# Mutations at the interface of a minibinder with a DUF2383 domain-containing protein

The target is a DUF2383 domain-containing protein from a Bacillota bacterium, possibly a single domain of it. Its site centres on a helical surface where leucines and methionines lie among small polar and charged residues.

Target sequence: MQPKDQRGQNAAERDNTELLKDIYQDAKMGEETLKTLLKTIESGQIKSDLQAQMAGYAAFYGKAQKELAKLHADPEEVGPLTKASSYLGVKMNAMLDRSPSHVAEMTIEGSTMGIVSTTESLNRHPEAGREAKRLANDVLAFEQENIERMKHYL

Starting 64-residue minibinder: MKLTEEEKERYLREMREAARKGDLEKVVAIAGEVVDIMEESGDVDKELLRKLLFTLLFGQRAFR

Modelled complex:
Amino acid sequence: MQPKDQRGQNAAERDNTELLKDIYQDAKMGEETLKTLLKTIESGQIKSDLQAQMAGYAAFYGKAQKELAKLHADPEEVGPLTKASSYLGVKMNAMLDRSPSHVAEMTIEGSTMGIVSTTESLNRHPEAGREAKRLANDVLAFEQENIERMKHYL
Amino acid sequence: MKLTEEEKERYLREMREAARKGDLEKVVAIAGEVVDIMEESGDVDKELLRKLLFTLLFGQRAFR
Repeated sequence: MQPKDQRGQNAAERDNTELLKDIYQDAKMGEETLKTLLKTIESGQIKSDLQAQMAGYAAFYGKAQKELAKLHADPEEVGPLTKASSYLGVKMNAMLDRSPSHVAEMTIEGSTMGIVSTTESLNRHPEAGREAKRLANDVLAFEQENIERMKHYL
Repeated sequence: MKLTEEEKERYLREMREAARKGDLEKVVAIAGEVVDIMEESGDVDKELLRKLLFTLLFGQRAFR
């Protein structure tokens, strides 16, 4: 094993890479989920708000991917929702009451899970670099803003 | 025919476990089976359906 300074550097490198991968995966999953959900929403301000959230998720995984590239690391691929899961998502949502309040409830729950998972990742990766931690905290703020915006539709 | 409350709980438990394991094929298979049963019976349990939809859409984030 390496000297103690090298061991600490390896832990910091591992934490940094793993936090960035978690951010990438969470944001990518958020975008894919909203893409599927949006297929069932025809119009209204809630559609515009969710489109903005989807664009925000895309910006976050783009930033995470850029940071990973600087580390010569690749993000782990997030398997896209299959045609079957996308079809089922649309079909199931059509069988539900498609009121804005039901859509808002689900997306609030999704954002809450994103906050939990990102906070857990921060705690698991205390040696992550300043930029990765800043990005994670920006994701937390984004998710909190998403929740507040969706509450208007309840 | 109609889903019993016991069957609903079993399907949800199994789907959540599959999501935890990252077994997306099983998540989709369970969701499809439950949707087919509800459609054929005409008895749509919207609360169950919402929980299944949440697991399908958000389960990967929830159980990483």

All structures and effects on binding described here are computed predictions, not laboratory measurements.

At the start, binder helices 2 and 3 lie against the target. Binder V35, V44, L49, L52 and L53 gather around target M92, M95 and L96, while binder E39 forms a salt bridge with target K91. The far end of helix 3 reaches target M29, T33 and M113. Each design mutates the baseline, the best binder up to that point, and is compared with it.

1. The E39I+L49A variant is predicted to bind less tightly than the baseline and is dropped. Isoleucine cannot keep the salt bridge from helix 2 to target K91, and alanine removes most of a helix 3 side chain touching target M92, M95 and L96. Either loss could be responsible, but the variant has no reliable modelled placement.

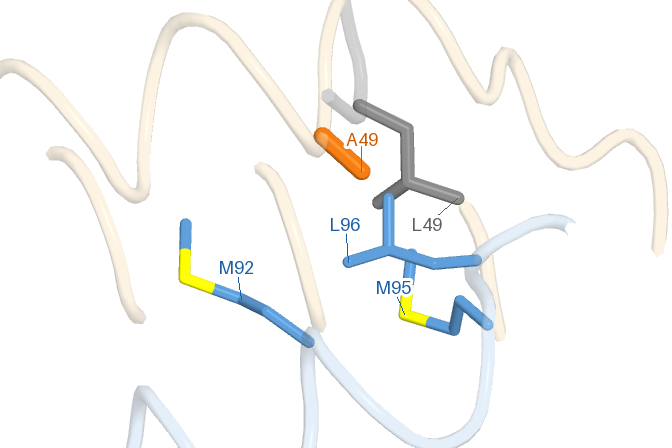
Binder L49A beside target M92, M95 and L96, with the old side chain gray, the new one orange and target residues blue. In every panel, a dashed line is a polar contact in that particular model; the discussion ignores those that don't recur across predictions.

2. Following L52K+Q60Y, the modelled complex is less stable, so the baseline stands. On helix 3, L52 rests against target M92, while Q60 only grazes target M29, V78 and G79. A charge beside methionine plausibly costs hydrophobic packing, although the new arrangement is uncertain and the tyrosine may contribute.

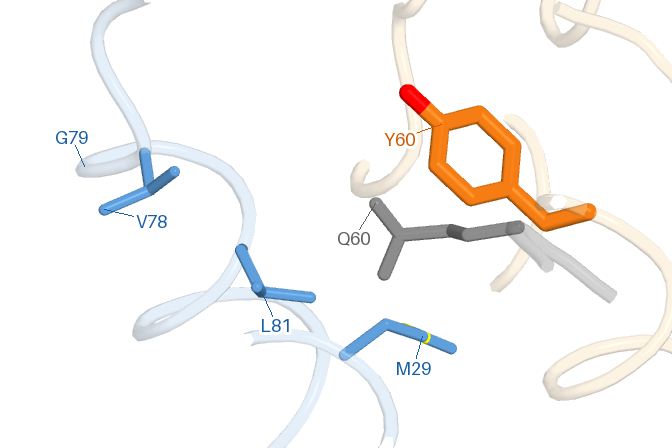
Binder Q60Y with target M29, V78, G79 and L81.

3. For R50G+L57Q, the binding prediction is essentially no change, and neither mutation is kept. Binder position 50 lets go of target L96, and position 57 loses a backbone hydrogen bond with target T33 and packing against target T36. New contacts may compensate: binder L24 and V28 meet target L81, and binder Q60 hydrogen-bonds to target S85.

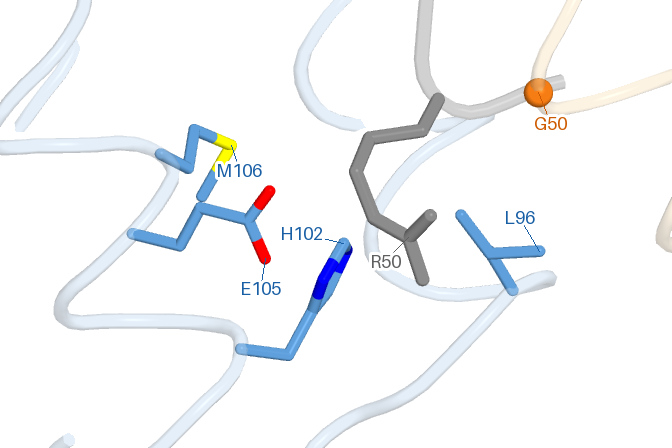
Binder R50G with target L96, H102, E105 and M106.

4. If the binder undergoes A31V+V44I, its complex is expected to form more readily, and this design becomes the baseline. On helix 2, A31 scarcely reaches target L88 and M92, whereas valine packs against both. Loop residue 44 keeps its contact with target M95. The binder also shifts, bringing its V28 to target L81 and its Q60 into a hydrogen bond with target S85. Better filling of a hydrophobic gap is a likely reason, though neither mutation is tested alone.

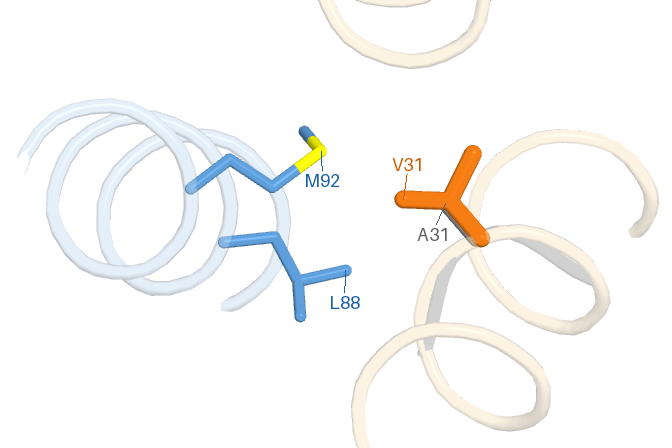
Binder A31V with target L88 and M92, the old binder superimposed on the new pose.

5. The R64Q variant's predicted affinity is about the same, and the baseline is unchanged. Neither arginine nor glutamine at the binder's last position holds a lasting target contact, so the charge there appears dispensable.

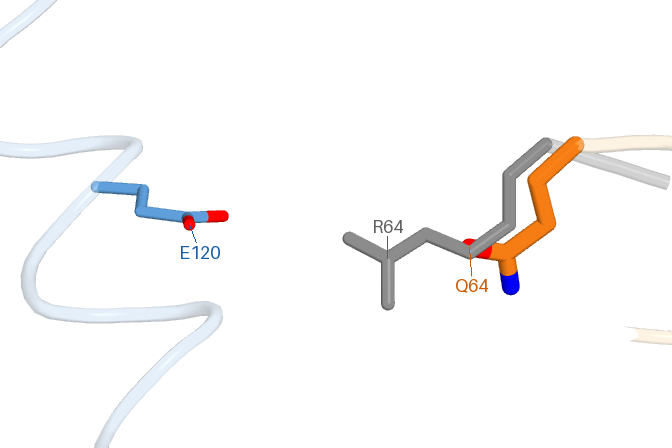
Binder R64Q with target E120.

6. With R50E, the binder is predicted to hold the target less tightly, and arginine stays. R50 on helix 3 lies against target L96, presumably through its long aliphatic stem. Glutamate is shorter and reverses the charge, which may suit these surroundings poorly. No dependable structure emerges to confirm this, and design 3 tolerates losing the same contact.

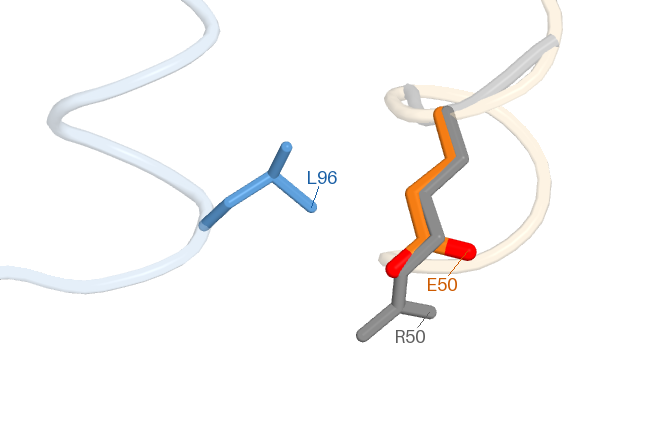
Binder R50E with target L96, the variant overlaid on the earlier pose.

7. Following L24G+R50W, the computed complex is far less stable, and the pair is discarded. Glycine removes the helix 2 side chain touching target L81 and tends to loosen helices, while tryptophan puts a rigid ring where arginine meets target L96. The variant cannot be placed with confidence, and the two effects are not separated.

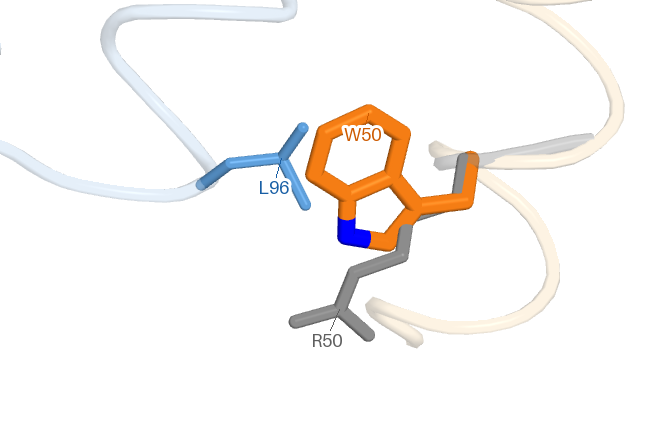
Binder R50W with target L96, the variant overlaid on the earlier pose.

8. For R50F alone, the prediction is a large loss of binding, so the baseline holds. Phenylalanine might seem a natural partner for target L96, yet no well-defined complex results. An aromatic ring may fit here less easily than flexible arginine, which suggests that tryptophan contributes to the loss in design 7.

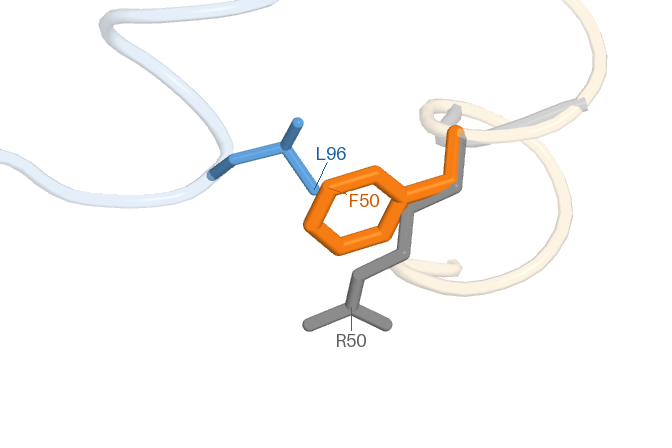
Binder R50F with target L96, the variant overlaid on the earlier pose.

9. With L49F+R64N, the complex is expected to form much less readily, and neither mutation is retained. Binder L49 nestles among target M92, M95 and L96, whereas binder R64 has no persistent partner. Since position 64 tolerates glutamine, crowding by phenylalanine is the likelier cause, though the variant's geometry is unresolved.

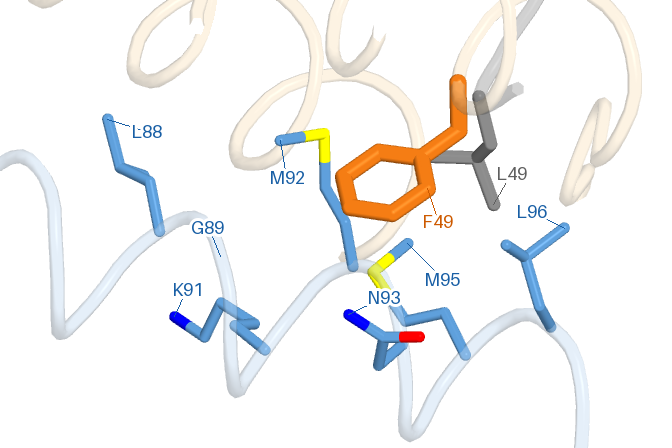
Binder L49F with target residues including M92, M95 and L96, the variant overlaid on the earlier pose.

10. The L57R variant's predicted affinity increases greatly, making it the new baseline. L57 on helix 3 touches the target in the starting design but has no stable contact in the design 4 baseline. Arginine forms a salt bridge with target E109. Its length and positive charge apparently turn an idle position into an anchor beside the hydrophobic patch.

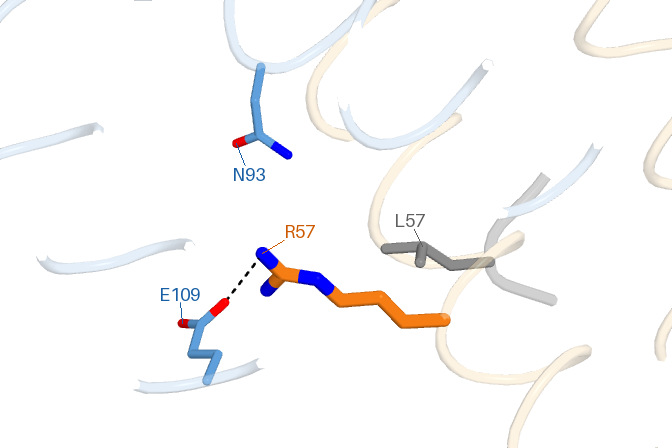
Binder L57R with target N93 and E109.

11. The F63H variant is modelled to bind about as tightly as the baseline and is not adopted. Neither ring, near the end of helix 3, engages the target consistently. Elsewhere, binder E39 gains contact with target M95 and binder V28 loses target A84, with no evident net effect.

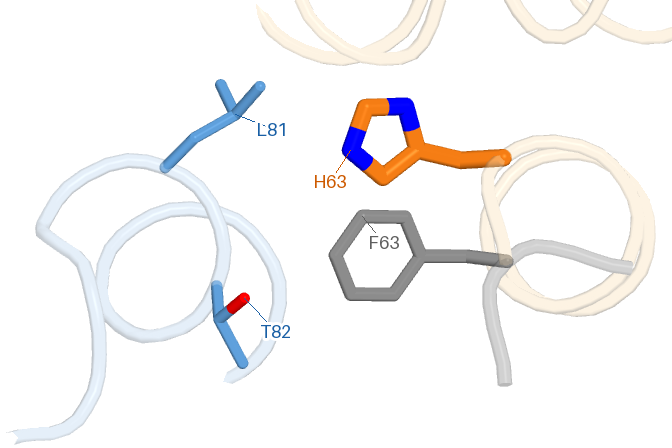
Binder F63H with target L81 and T82.

12. Following L52M, the predicted complex is about equally stable, so leucine remains. Methionine preserves the packing against target M92, and binder F63 picks up target L81. Position 52 seems to accept a similar hydrophobic side chain, in contrast to the lysine-containing pair of design 2.

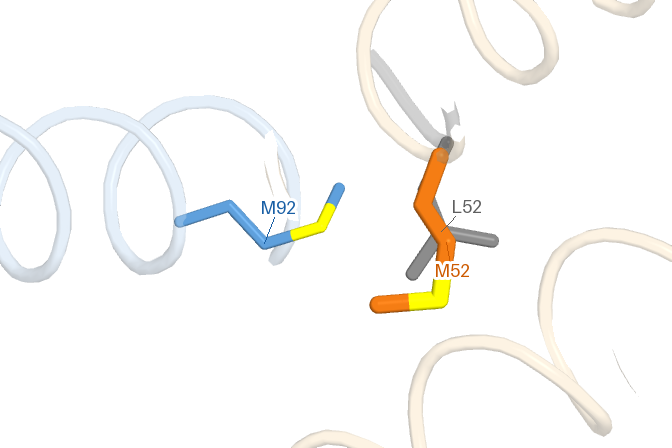
Binder L52M with target M92.

13. For L53F+F63Y, the computed result is a large loss of binding, and the design is set aside. L53 on helix 3 fits against target G89, M92 and N93, but phenylalanine keeps only M92. Binder position 63 remains unengaged. The binder shifts, and its R64 comes near the like charge of target R124. A ring too bulky for the leucine's place could drive this movement, though the tyrosine cannot be excluded.

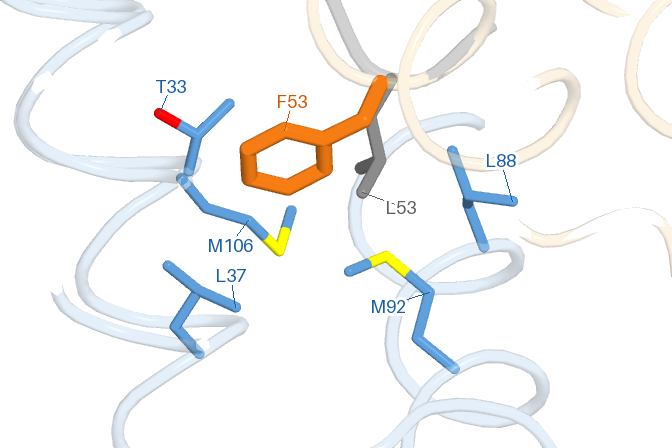
Binder L53F with target T33, L37, L88, M92 and M106, the old binder superimposed on the new pose.

14. If the binder carries L53Y, its complex is expected to form less readily, and leucine is retained. Tyrosine keeps target G89 and M92 and adds a hydrogen bond to target E109, but gives up target N93, while binder V28 loses target A84. The added bond apparently does not make up for the altered fit. Together with design 13, this suggests that position 53 accommodates aromatic rings poorly.

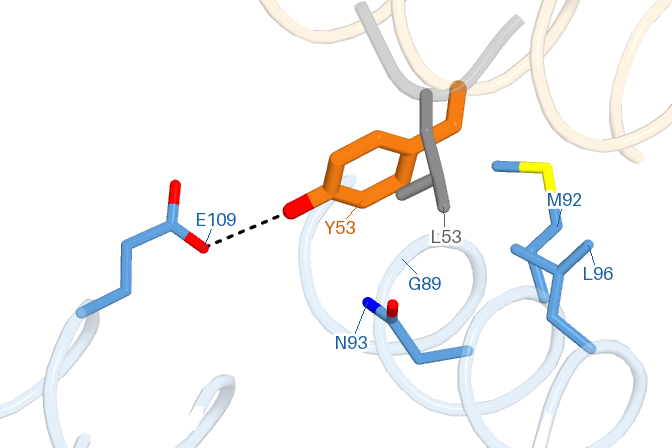
Binder L53Y with target G89, M92, N93, L96 and E109.

15. The M15A+L24F variant's computed affinity increases, and both mutations enter the baseline. On helix 2, F24 keeps target L81 and extends to target S85, while position 15 on helix 1 has no regular target contact before or after. Binder E39 gains packing against target K91 and M95, and binder F63 against target L81. In exchange, binder V28 loses target A84 and S85, and binder L52 loses target M92. The broader ring plausibly helps, but an indirect effect of M15A remains possible.

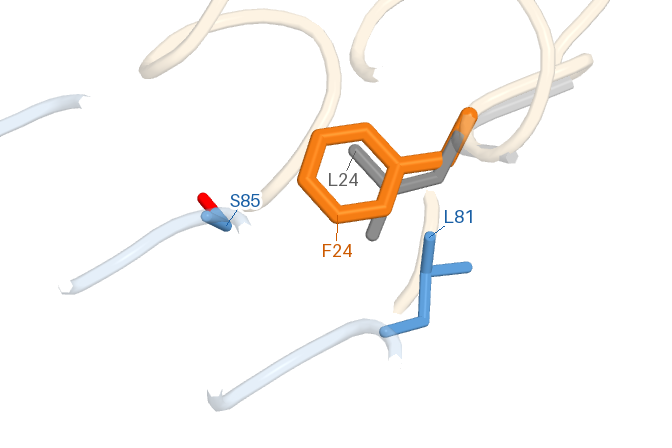
Binder L24F with target L81 and S85.

16. The V28F+L56W variant is predicted to bind far less tightly and is rejected. Binder position 28 expands from target L81 to A84, S85 and L88 as well. Binder W56 presses on target S85, L88, G89 and M92, which leucine only brushes, and binder V35 gains target L88. However, target S85 loses both its packing with binder F24 and its hydrogen bond with binder Q60, and binder E39 leaves target M95. The large rings seem to displace interactions worth more than those they add.

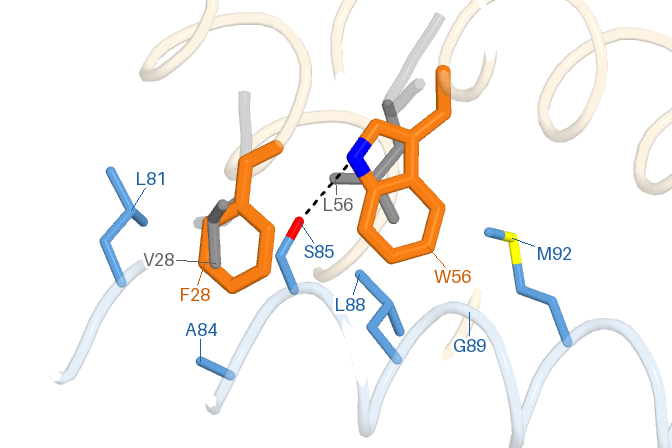
Binder V28F+L56W with target L81, A84, S85, L88, G89 and M92.

17. Following L49F+R50V, the modelled complex is much less stable, and the baseline stays. Binder F49 still touches target M92, M95 and L96, but V50 does not keep the arginine's contact with L96. Binder K46 also loses its hydrogen bond to the target L96 backbone, and binder E39 its packing against target K91. As in design 9, phenylalanine may be too large, although valine, a poor helix former, could share responsibility.

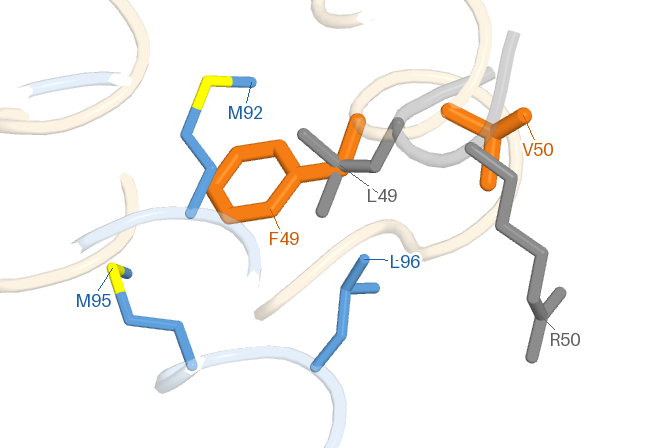
Binder L49F+R50V with target M92, M95 and L96.

18. For E25R+F63M, predicted binding is essentially unchanged, and neither mutation is carried forward. Binder positions 25 and 63, on helices 2 and 3, both touch target L81 before and after. These contacts appear to need neither a particular charge at 25 nor a ring at 63.

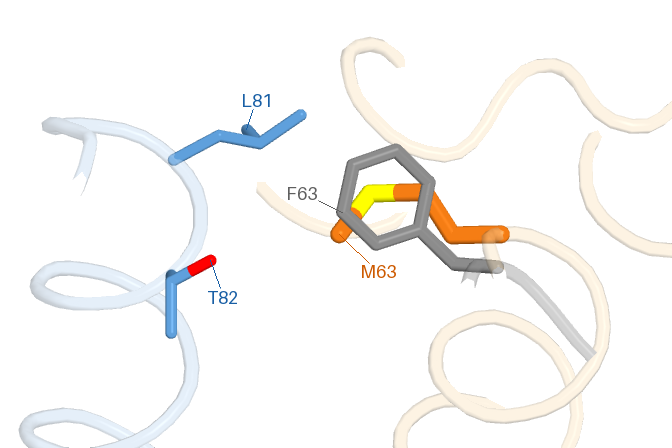
Binder F63M with target L81 and T82.

The best binder overall is design 15, which carries M15A+L24F+A31V+V44I+L57R. It is predicted to bind far better than the starting design, and its interface is modelled with confidence.

Final sequence: MKLTEEEKERYLREAREAARKGDFEKVVAIVGEVVDIMEESGDIDKELLRKLLFTLRFGQRAFR

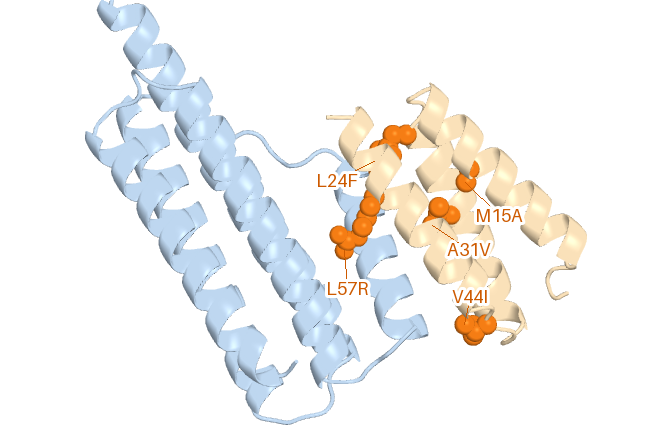
The whole final complex, with the target pale blue, the binder pale orange and side chains that differ from the start as orange spheres.

The predictions favor a binder that covers target L88, M92, M95 and L96 with medium-sized aliphatic side chains: V31, V35, I44, L49 and L53. At the other end of the site, they favor binder F24 against target L81 and S85, with a compact V28 alongside. The support for V31, I44 and F24 comes only from paired mutations. The clearest single gain is binder R57, which pairs with target E109. Other polar contacts border the hydrophobic patch, joining binder E39 to target K91, binder K46 to the target L96 backbone, and binder Q60 to target S85.

Binder positions 25, 63 and 64 tolerate some variation, and 52 accepts methionine. The predictions disfavor glutamate or an aromatic ring in place of binder R50, and rings at position 53. On the evidence of paired mutations, they also disfavor phenylalanine at 49 and enlarging 28 and 56 together. Added bulk appears useful where it fills a gap or reaches a new partner, and costly where it disturbs an existing fit.